The binder, an antibody Fv, covered a mixed surface on a transcriptional regulator from Acidithiobacillus caldus: a loop bearing both charges, and beside it a helical patch of hydrophobic side chains with charged neighbors.

Target: MKDHVLRAIAHFGSQSALAKATGLSQAAVSKWVRGLDRVSPRSAIAIQRATNGLVTKEQLCPDIFDDASNREDQQGAA

Starting design: VH: QVQLVQSGAEVRKPGASVKVSCKASGDTFTNYGYSWVRQAPGQGLEWMGSINPKSGSAAYAQKFQGRVTITADESTSTAYMELSSLRSEDTAIYYCARLTYSRLAYDSWGKGTLVTVSS VL: DIQMTQSPSTLSASIGDRVTITCRASEGINKFLAWYQQKPGKAPKLLIYKASSLQSGAPSRFSGSGSGTDFTLTISSLQPDDFATYYCQQSFDEVYTFGGGTKLEIK

Co-folded model of the target and the binder:
């Protein structure tokens, strides 16, 4: 479950409204809500921009944007 | 540690289909993405598509949309790529590769499967 | 799909040389670029991920730099084992496009 995707949807009021505000497809938004796909770096940046930083790319893609993260720590997706 | 074992070489006629398998071992299959990358003789690497085995969701390069189907079988830890309506230009080595989500890169590759399309 | 352009397509160099290979994206891809090494008859091998992070087991003479659209792979002192073809790849969107490759040959 991508809790931060749900926060972004709540910010705009619906999946359709988030898609419109970011230029992303509603199909992509639906897949993230349903846990079917991961948020790409491109989409994470678009959501951060559209929410004016209320939902950050680091929240949407943990450990992807963090250059200082320790690779020996648990960093895998799941 | 992780091993990606691909099925053997294939020969096909134009217009046929081919299905290549990639069995993963050594790690939990559904924790990673799996992708197919081909390389025609003397040519570069060409990304074809990927699958998330947990959800079954696939993505494809525009060039292959409509001709390639990528699937995964969680029970056998095996990814598949099927390419239809084969042409001589599809003669290539087909690699499977494992995506590590934290790096967004392929840290493990199969040895490749040669597919030859000839009349 | 995002286009990746590598240059040069072929590079001749001597053992001990400092070598640079470049990769340009058709749009900004932040730092989401990887470099792979491939030898004839072998699968590609990951060298660099996220533009500048060295993969475990890759030699420290390899380094990557860049962000946005322009990226560089550098080999600080060329070794015999480094004669191969090098590919960049973006992972910024859902379709992970490769560059056309740079063949590094012995001079």
């Amino acid at each position: 479950m991508k809790d931060h995707v749900l926060r972004a949807i709540a910010h705009f009021g619906s999946q359709s409204a988030l898609a419109k505000a970011t230029g992303l497809s509603q199909a992509a938004v639906s897949k993230w809500v349903r846990g079917l796909d991961r948020v790409s770096p491109r989409s994470a940046i678009a959501i951060q921009r559209a929410t004016n930083g209320l939902v950050t790319k680091e929240q949407l893609c943990p450990d992807i944007f963090d250059d200082a993260s320790n690779r020996e720590d648990q960093q895998g997706a799941a | 540690q992780v091993q990606l074992v691909q099925s053997g070489a294939e020969v096909r006629k134009p217009g046929a289909s081919v299905k290549v398998s990639c069995k993963a071992s050594g790690d939990t299959f559904t924790n990673y993405g799996y992708s197919w990358v081909r390389q025609a003789p003397g040519q570069g690497l060409e990304w074809m598509g990927s699958i998330n085995p947990k959800s079954g969701s696939a993505a494809y390069a525009q060039k292959f949309q409509g001709r390639v189907t990528i699937t995964a079988d969680e029970s056998t830890s095996t990814a598949y790529m099927e390419l239809s309506s084969l042409r001589s230009e599809d003669t290539a080595i087909y690699y499977c590769a494992r995506l590590t989500y934290s790096r967004l890169a392929y840290d493990s590759w199969g040895k490749g499967t040669l597919v030859t399309v000839s009349s | 799909d995002i286009q990746m352009t590598q240059s040069p397509s072929t590079l001749s160099a001597s053992i001990g040389d400092r070598v640079t290979i470049t990769c340009r994206a058709s749009e900004g891809i932040n730092k989401f670029l990887a470099w792979y090494q491939q030898k004839p008859g072998k699968a590609p091998k990951l060298l660099i991920y996220k533009a500048s992070s060295l993969q475990s087991g890759a030699p420290s003479r390899f380094s990557g730099s860049g962000s946005g659209t322009d990226f560089t792979l550098t080999i600080s002192s060329l070794q015999p084992d480094d004669f191969a073809t090098y590919y960049c790849q973006q992972s910024f969107d859902e379709v992970y496009t490769f560059g056309g490759g740079t063949k590094l040959e012995i001079k």

Nothing was measured in a lab; every structure and outcome came from computation. Binder residues are labelled HC (heavy chain) or LC (light chain), unlabelled residues belong to the target, and numbering is sequential along each chain. The parent is the best design so far.

At the start, HC Ser55, HC Ser57 and HC Tyr101 met the loop at Leu36, Asp37 and Arg38, respectively. HC Leu104, LC Phe32 and LC Phe92 shared the helical patch of Pro41, Ile45, Ile64 and Phe65, while LC Glu27 and LC Asp93 formed salt bridges with Arg42.

## Design 1

Relative to the parent, HC Ser57Val with LC Glu27Asp, LC Ser56Glu and LC Phe92Leu made the predicted interaction much weaker. No reliable pose emerged. Valine could not keep the hydrogen bond from HC Ser57 to Asp37, aspartate had less reach toward Arg42, and leucine offered less surface than LC Phe92. LC Ser56 had made no stable contact. No single mutation could be blamed.

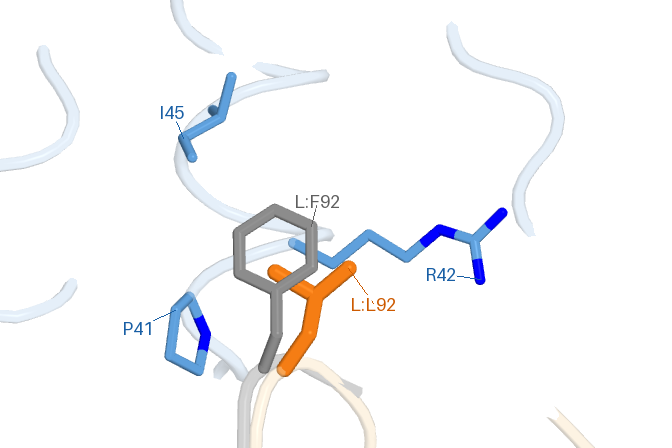
LC Phe92Leu beside Pro41, Arg42 and Ile45, with the old side chain gray, the new one orange and the target's residues blue. In every panel, a dashed line is a polar contact in that particular model; the text goes by what most predictions agree on, which may be fewer bonds.

## Design 2

When LC Phe92Asp was made alone, predicted binding went down sharply, and the complex could not be placed with confidence. This CDR-L3 phenylalanine had rested against Pro41, Arg42 and Ile45, its backbone hydrogen-bonded to that of Arg42. Aspartate probably removed hydrophobic cover and put a charge where burial was costly, despite the nearby arginine.

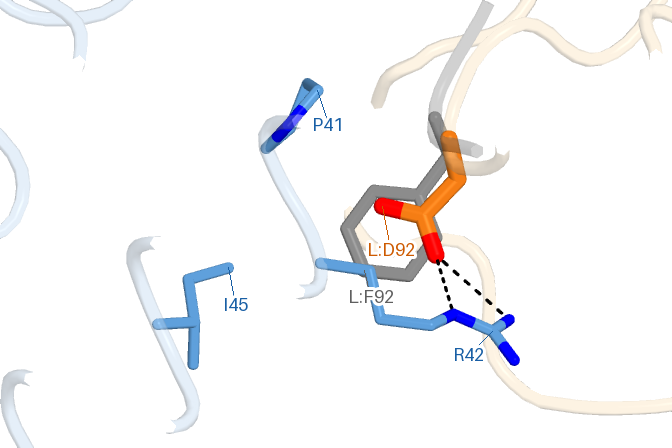
LC Phe92Asp with Pro41, Arg42 and Ile45.

## Design 3

Here HC Asn52Met with LC Phe92Arg greatly lowered predicted binding. The pose was uncertain. HC Asn52 had only grazed Leu36, so suspicion fell on the lost ring, whose replacement would bring positive charge near Arg42, though the two mutations were not separated.

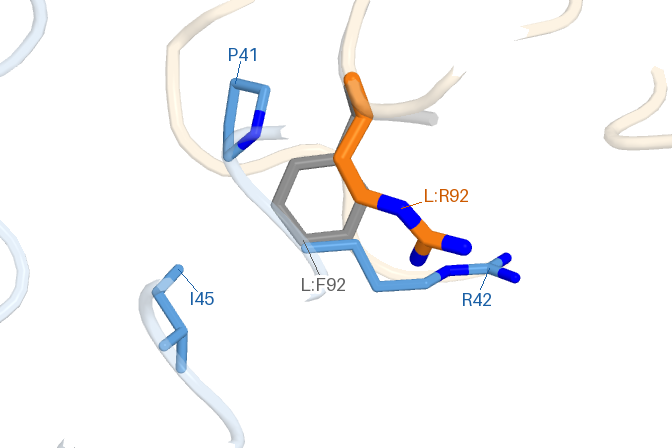
LC Phe92Arg, laid onto the parent's pose, with Pro41, Arg42 and Ile45.

## Design 4

For the variant with LC Asn30Ala and LC Phe92Gln, modelled binding strength shrank drastically. Again no dependable pose was found. LC Asn30 had merely brushed Ile45. Glutamine, though uncharged, was plausibly too polar and flexible to replace a ring against Pro41 and Ile45.

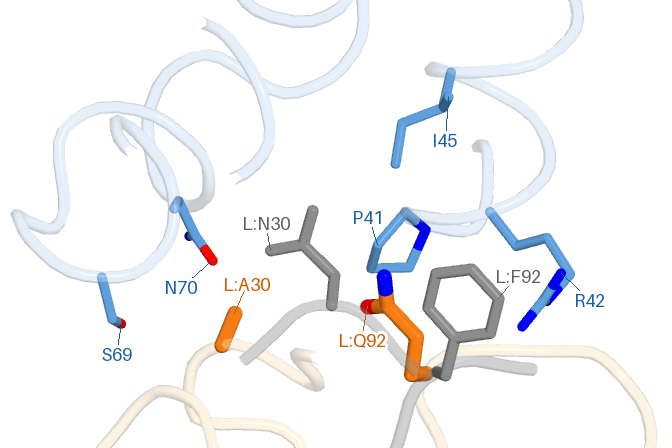
LC Phe92Gln and LC Asn30Ala near Pro41, Arg42 and Ile45.

## Design 5

According to the prediction, HC Ser57Val with LC Phe32Tyr, LC Phe92Trp and LC Asp93Asn made the binder far worse at holding the target. It settled into no clear pose. Larger aromatics may have crowded the patch, where LC Phe32 had covered Pro41, Ile64 and Phe65. However, the hydroxyl that bonded to Asp37 and a charge that paired with Arg42 were also gone, leaving the cause open.

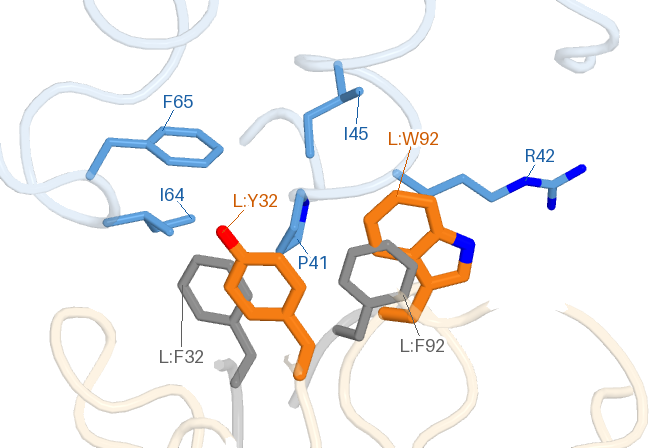
LC Phe92Trp and LC Phe32Tyr with Pro41, Arg42, Ile45, Ile64 and Phe65.

## Design 6

The variant with HC Ser102Phe and HC Leu104Asn was predicted to be affinity-lowering. In CDR-H3, HC Leu104 had packed against Pro41 and Ile64, whereas asparagine hardly reached them. HC Phe102 only skimmed Asp63 and Ile64, as serine had, and LC Kys31's side of the interface also loosened, losing its hold on Phe65. Lost hydrophobic packing was the likeliest explanation.

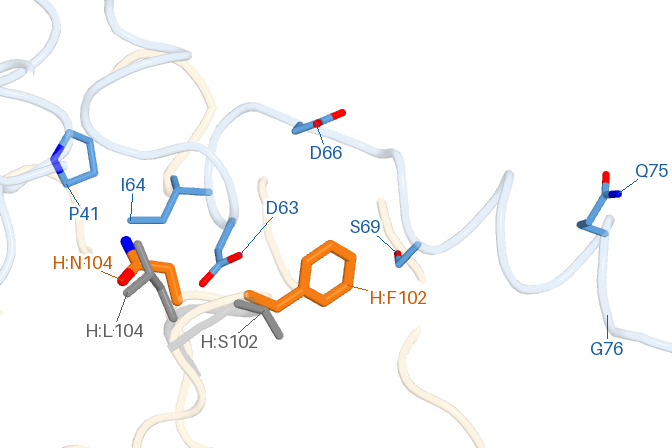
HC Ser102Phe and HC Leu104Asn near Pro41, Asp63 and Ile64.

## Design 7

Relative to the parent, HC Ser102Arg made the predicted interaction stronger. The arginine kept serine's glancing contact with Asp63 and Ile64 and added a faint one with Asn70. Positive charge may have suited this acidic neighborhood, but no salt bridge appeared, and the contacts did little to explain the gain. This design became the parent.

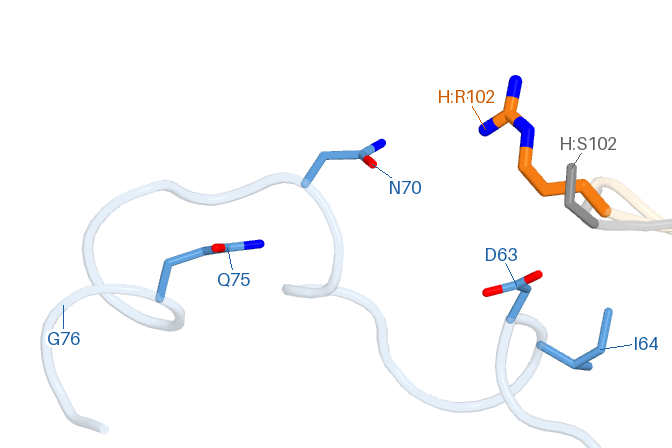
HC Ser102Arg with Asp63, Ile64 and Asn70.

## Design 8

When HC Ser55Trp and HC Tyr101Trp were made together, predicted binding went down. In CDR-H2, HC Trp55 lay against Gly35 and Leu36 but gave up serine's hydrogen bond to the Leu36 backbone. HC Trp101 packed on Arg38, as tyrosine had. The extra bulk may not have repaid the lost bond in this setting, though neither mutation was tested alone.

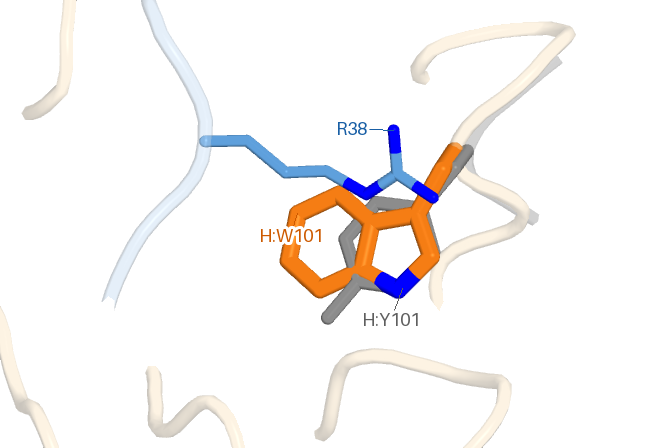
HC Tyr101Trp with Arg38.

## Design 9

Here HC Tyr101Ile lowered predicted binding. Isoleucine still packed against Arg38, so no contact partner was lost. An aromatic face can interact favorably with arginine's flat, charged guanidinium group, which a branched aliphatic side chain probably could not match.

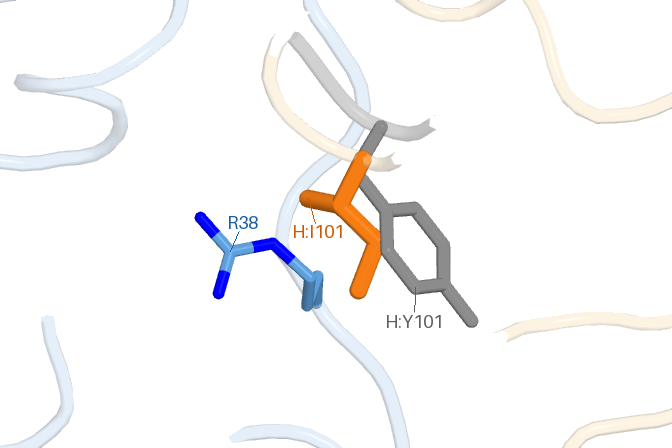
HC Tyr101Ile with Arg38.

## Design 10

For the variant with HC Asn52Lys and HC Ser55Trp, modelled binding strength grew. Where asparagine had scarcely met Leu36, HC Lys52 formed a salt bridge with Asp37 and packed on Arg38. HC Trp55 traded serine's backbone hydrogen bond for a spread across Leu36, Asp37 and Arg38, and HC Ser57 now packed on Asp37 too.

The gain came even though LC Lys31 lost its hydrogen bond to Phe65 and LC Lys50 lost some contact with Asp63 and Ile64. Since HC Trp55 had sat differently in design 8, the lysine may have helped seat the loop against it. Both mutations were carried forward.

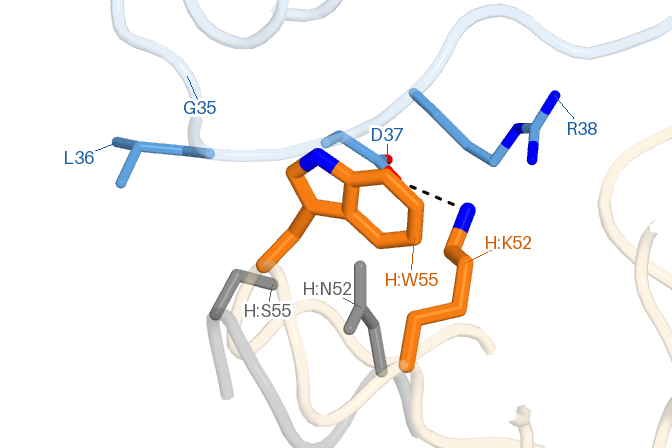
HC Ser55Trp and HC Asn52Lys with Gly35, Leu36, Asp37 and Arg38, the old binder laid onto the new pose.

## Design 11

According to the prediction, HC Arg102Phe with LC Phe92Gln, LC Asp93Thr and LC Glu94Arg made the binder much worse at holding the target. No trustworthy pose remained. HC Arg102 and LC Glu94 had made only light contacts, but CDR-L3 lost its ring and both its acids while gaining an arginine, presumably a poor match for Arg42.

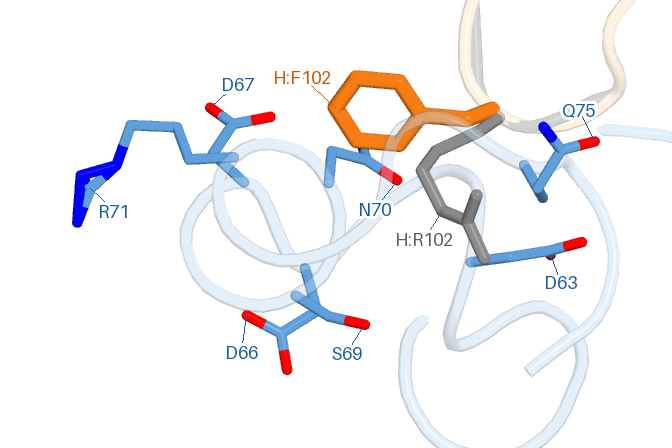
HC Arg102Phe, laid onto the parent's pose, near Asp63, Asp66 and Asp67.

## Design 12

The variant with HC Tyr32Ser, HC Trp55Arg, LC Asn30Tyr and LC Phe92Leu was predicted to be strongly affinity-lowering. The pose shifted and new contacts formed: HC Arg55 paired with Asp37, HC Arg102 with Asp63, and LC Tyr30 hydrogen-bonded to Arg49. HC position 32 stayed out of steady contact.

Meanwhile, LC Leu92 kept Pro41 and Arg42 but lost Ile45 and the backbone hydrogen bond, and HC Ser57 let go of Asp37. The new salt bridges apparently could not compensate for the disturbed fit.

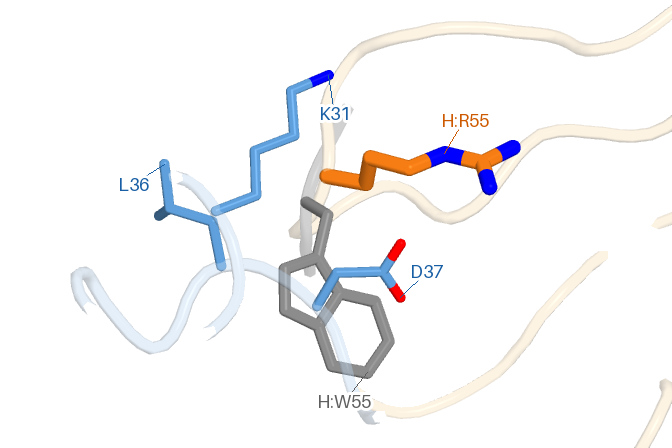
HC Trp55Arg with the target's Lys31, Leu36 and Asp37, the old binder laid onto the new pose.

## Design 13

Relative to the parent, HC Ser57Ala with LC Phe32Ser made the predicted interaction far weaker. The binder could not be positioned reliably. Alanine lacked the hydroxyl that bonded to Asp37, and serine was too small to cover Pro41, Ile64 and Phe65. Either loss could have mattered.

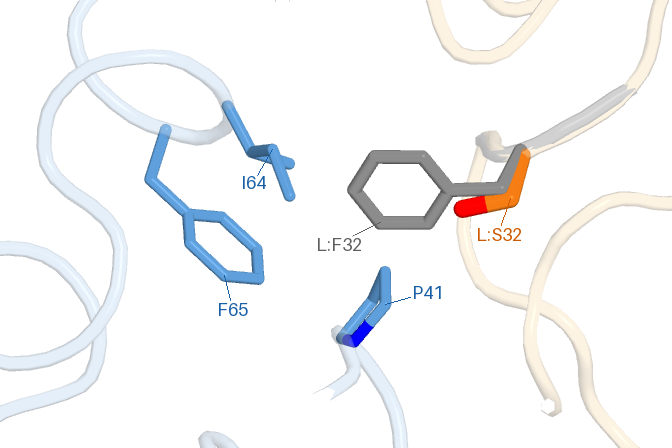
LC Phe32Ser, laid onto the parent's pose, with Pro41, Ile64 and Phe65.

## Design 14

When HC Leu104Phe and LC Glu94Thr were introduced, predicted binding fell steeply. The pose became uncertain. LC Glu94 had only brushed Ser40 in this parent, which suggested that a rigid ring fitted poorly in leucine's place against Pro41 and Ile64. Loss of the acid may also have contributed.

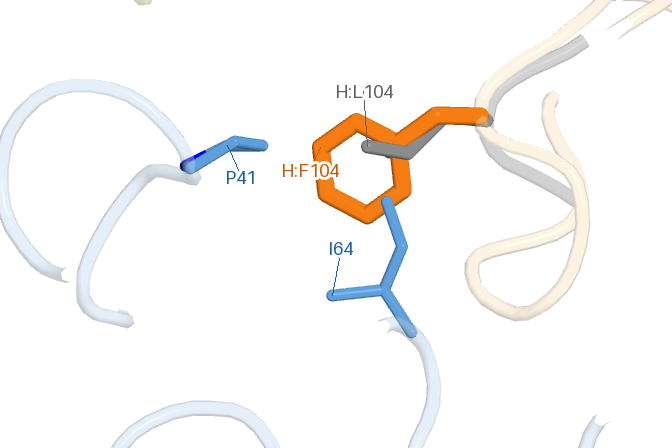
HC Leu104Phe with Pro41 and Ile64.

## Design 15

Here HC Tyr101Trp, HC Arg102Thr, LC Asn30Asp and LC Val95Pro together raised predicted binding. HC Trp101 packed on Arg38, which tyrosine had only grazed in this parent, and HC Thr102 settled against Asp63 more closely than arginine had. LC Asp30 kept the contact with Ile45, while LC Pro95, like valine, made no steady contact. Closer CDR-H3 packing was a plausible cause, but no mutation could take sole credit. All four were carried forward.

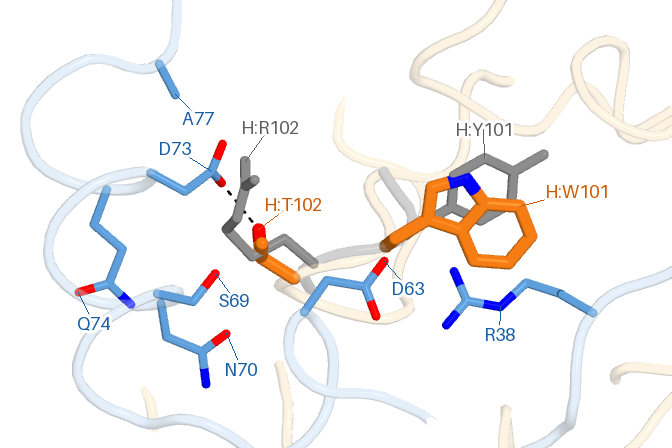
HC Arg102Thr and HC Tyr101Trp near Arg38 and Asp63.

## Design 16

For the variant with HC Lys52Pro and LC Phe32Asp, modelled binding strength shrank severely. The binder adopted a different pose. HC Pro52 had no stable contact to replace the salt bridge with Asp37, and LC Asp32 paired with Arg49 instead of covering Pro41, Ile64 and Phe65. Anchors on both the loop and the helical patch had gone.

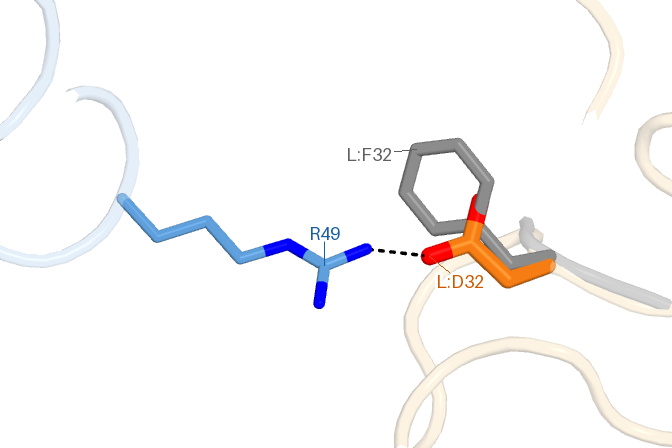
LC Phe32Asp with Arg49, the old binder laid onto the new pose.

## What the predictions favored

Design 15 was the best overall, with a confidently modelled interface and far stronger predicted binding than the start. It carried HC Asn52Lys, HC Ser55Trp, HC Tyr101Trp, HC Ser102Thr, LC Asn30Asp and LC Val95Pro.

Final design: VH: QVQLVQSGAEVRKPGASVKVSCKASGDTFTNYGYSWVRQAPGQGLEWMGSIKPKWGSAAYAQKFQGRVTITADESTSTAYMELSSLRSEDTAIYYCARLTWTRLAYDSWGKGTLVTVSS VL: DIQMTQSPSTLSASIGDRVTITCRASEGIDKFLAWYQQKPGKAPKLLIYKASSLQSGAPSRFSGSGSGTDFTLTISSLQPDDFATYYCQQSFDEPYTFGGGTKLEIK

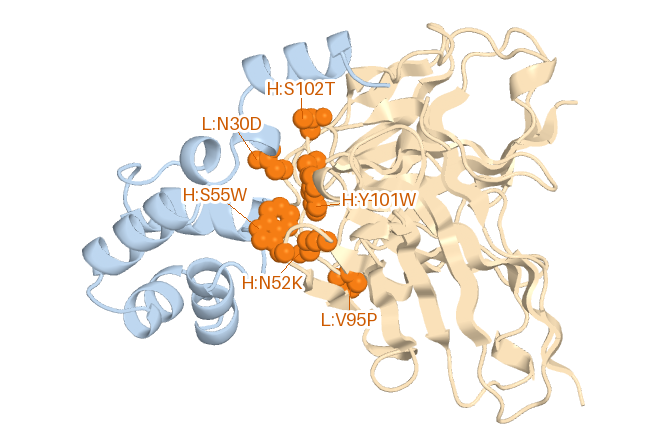
The final complex, with the target pale blue, the binder pale orange and side chains that differ from the start as orange spheres.

On the helical patch, the predictions favored LC Phe92, LC Phe32 and HC Leu104, hydrophobic side chains that seemed closely fitted already. Every design that replaced one did worse, although only LC Phe92Asp was tested alone. Acids at LC 27 and LC 93 complemented Arg42.

On the loop, they favored lysine at HC 52 and a serine hydroxyl at HC 57 for Asp37, tryptophan at HC 55 alongside that lysine, and an aromatic at HC 101 against Arg38. HC 102 was more permissive, with arginine and threonine each appearing in improved designs. The changes to avoid were polar, charged or resized side chains on the hydrophobic patch, and new salt bridges gained at the expense of its packing.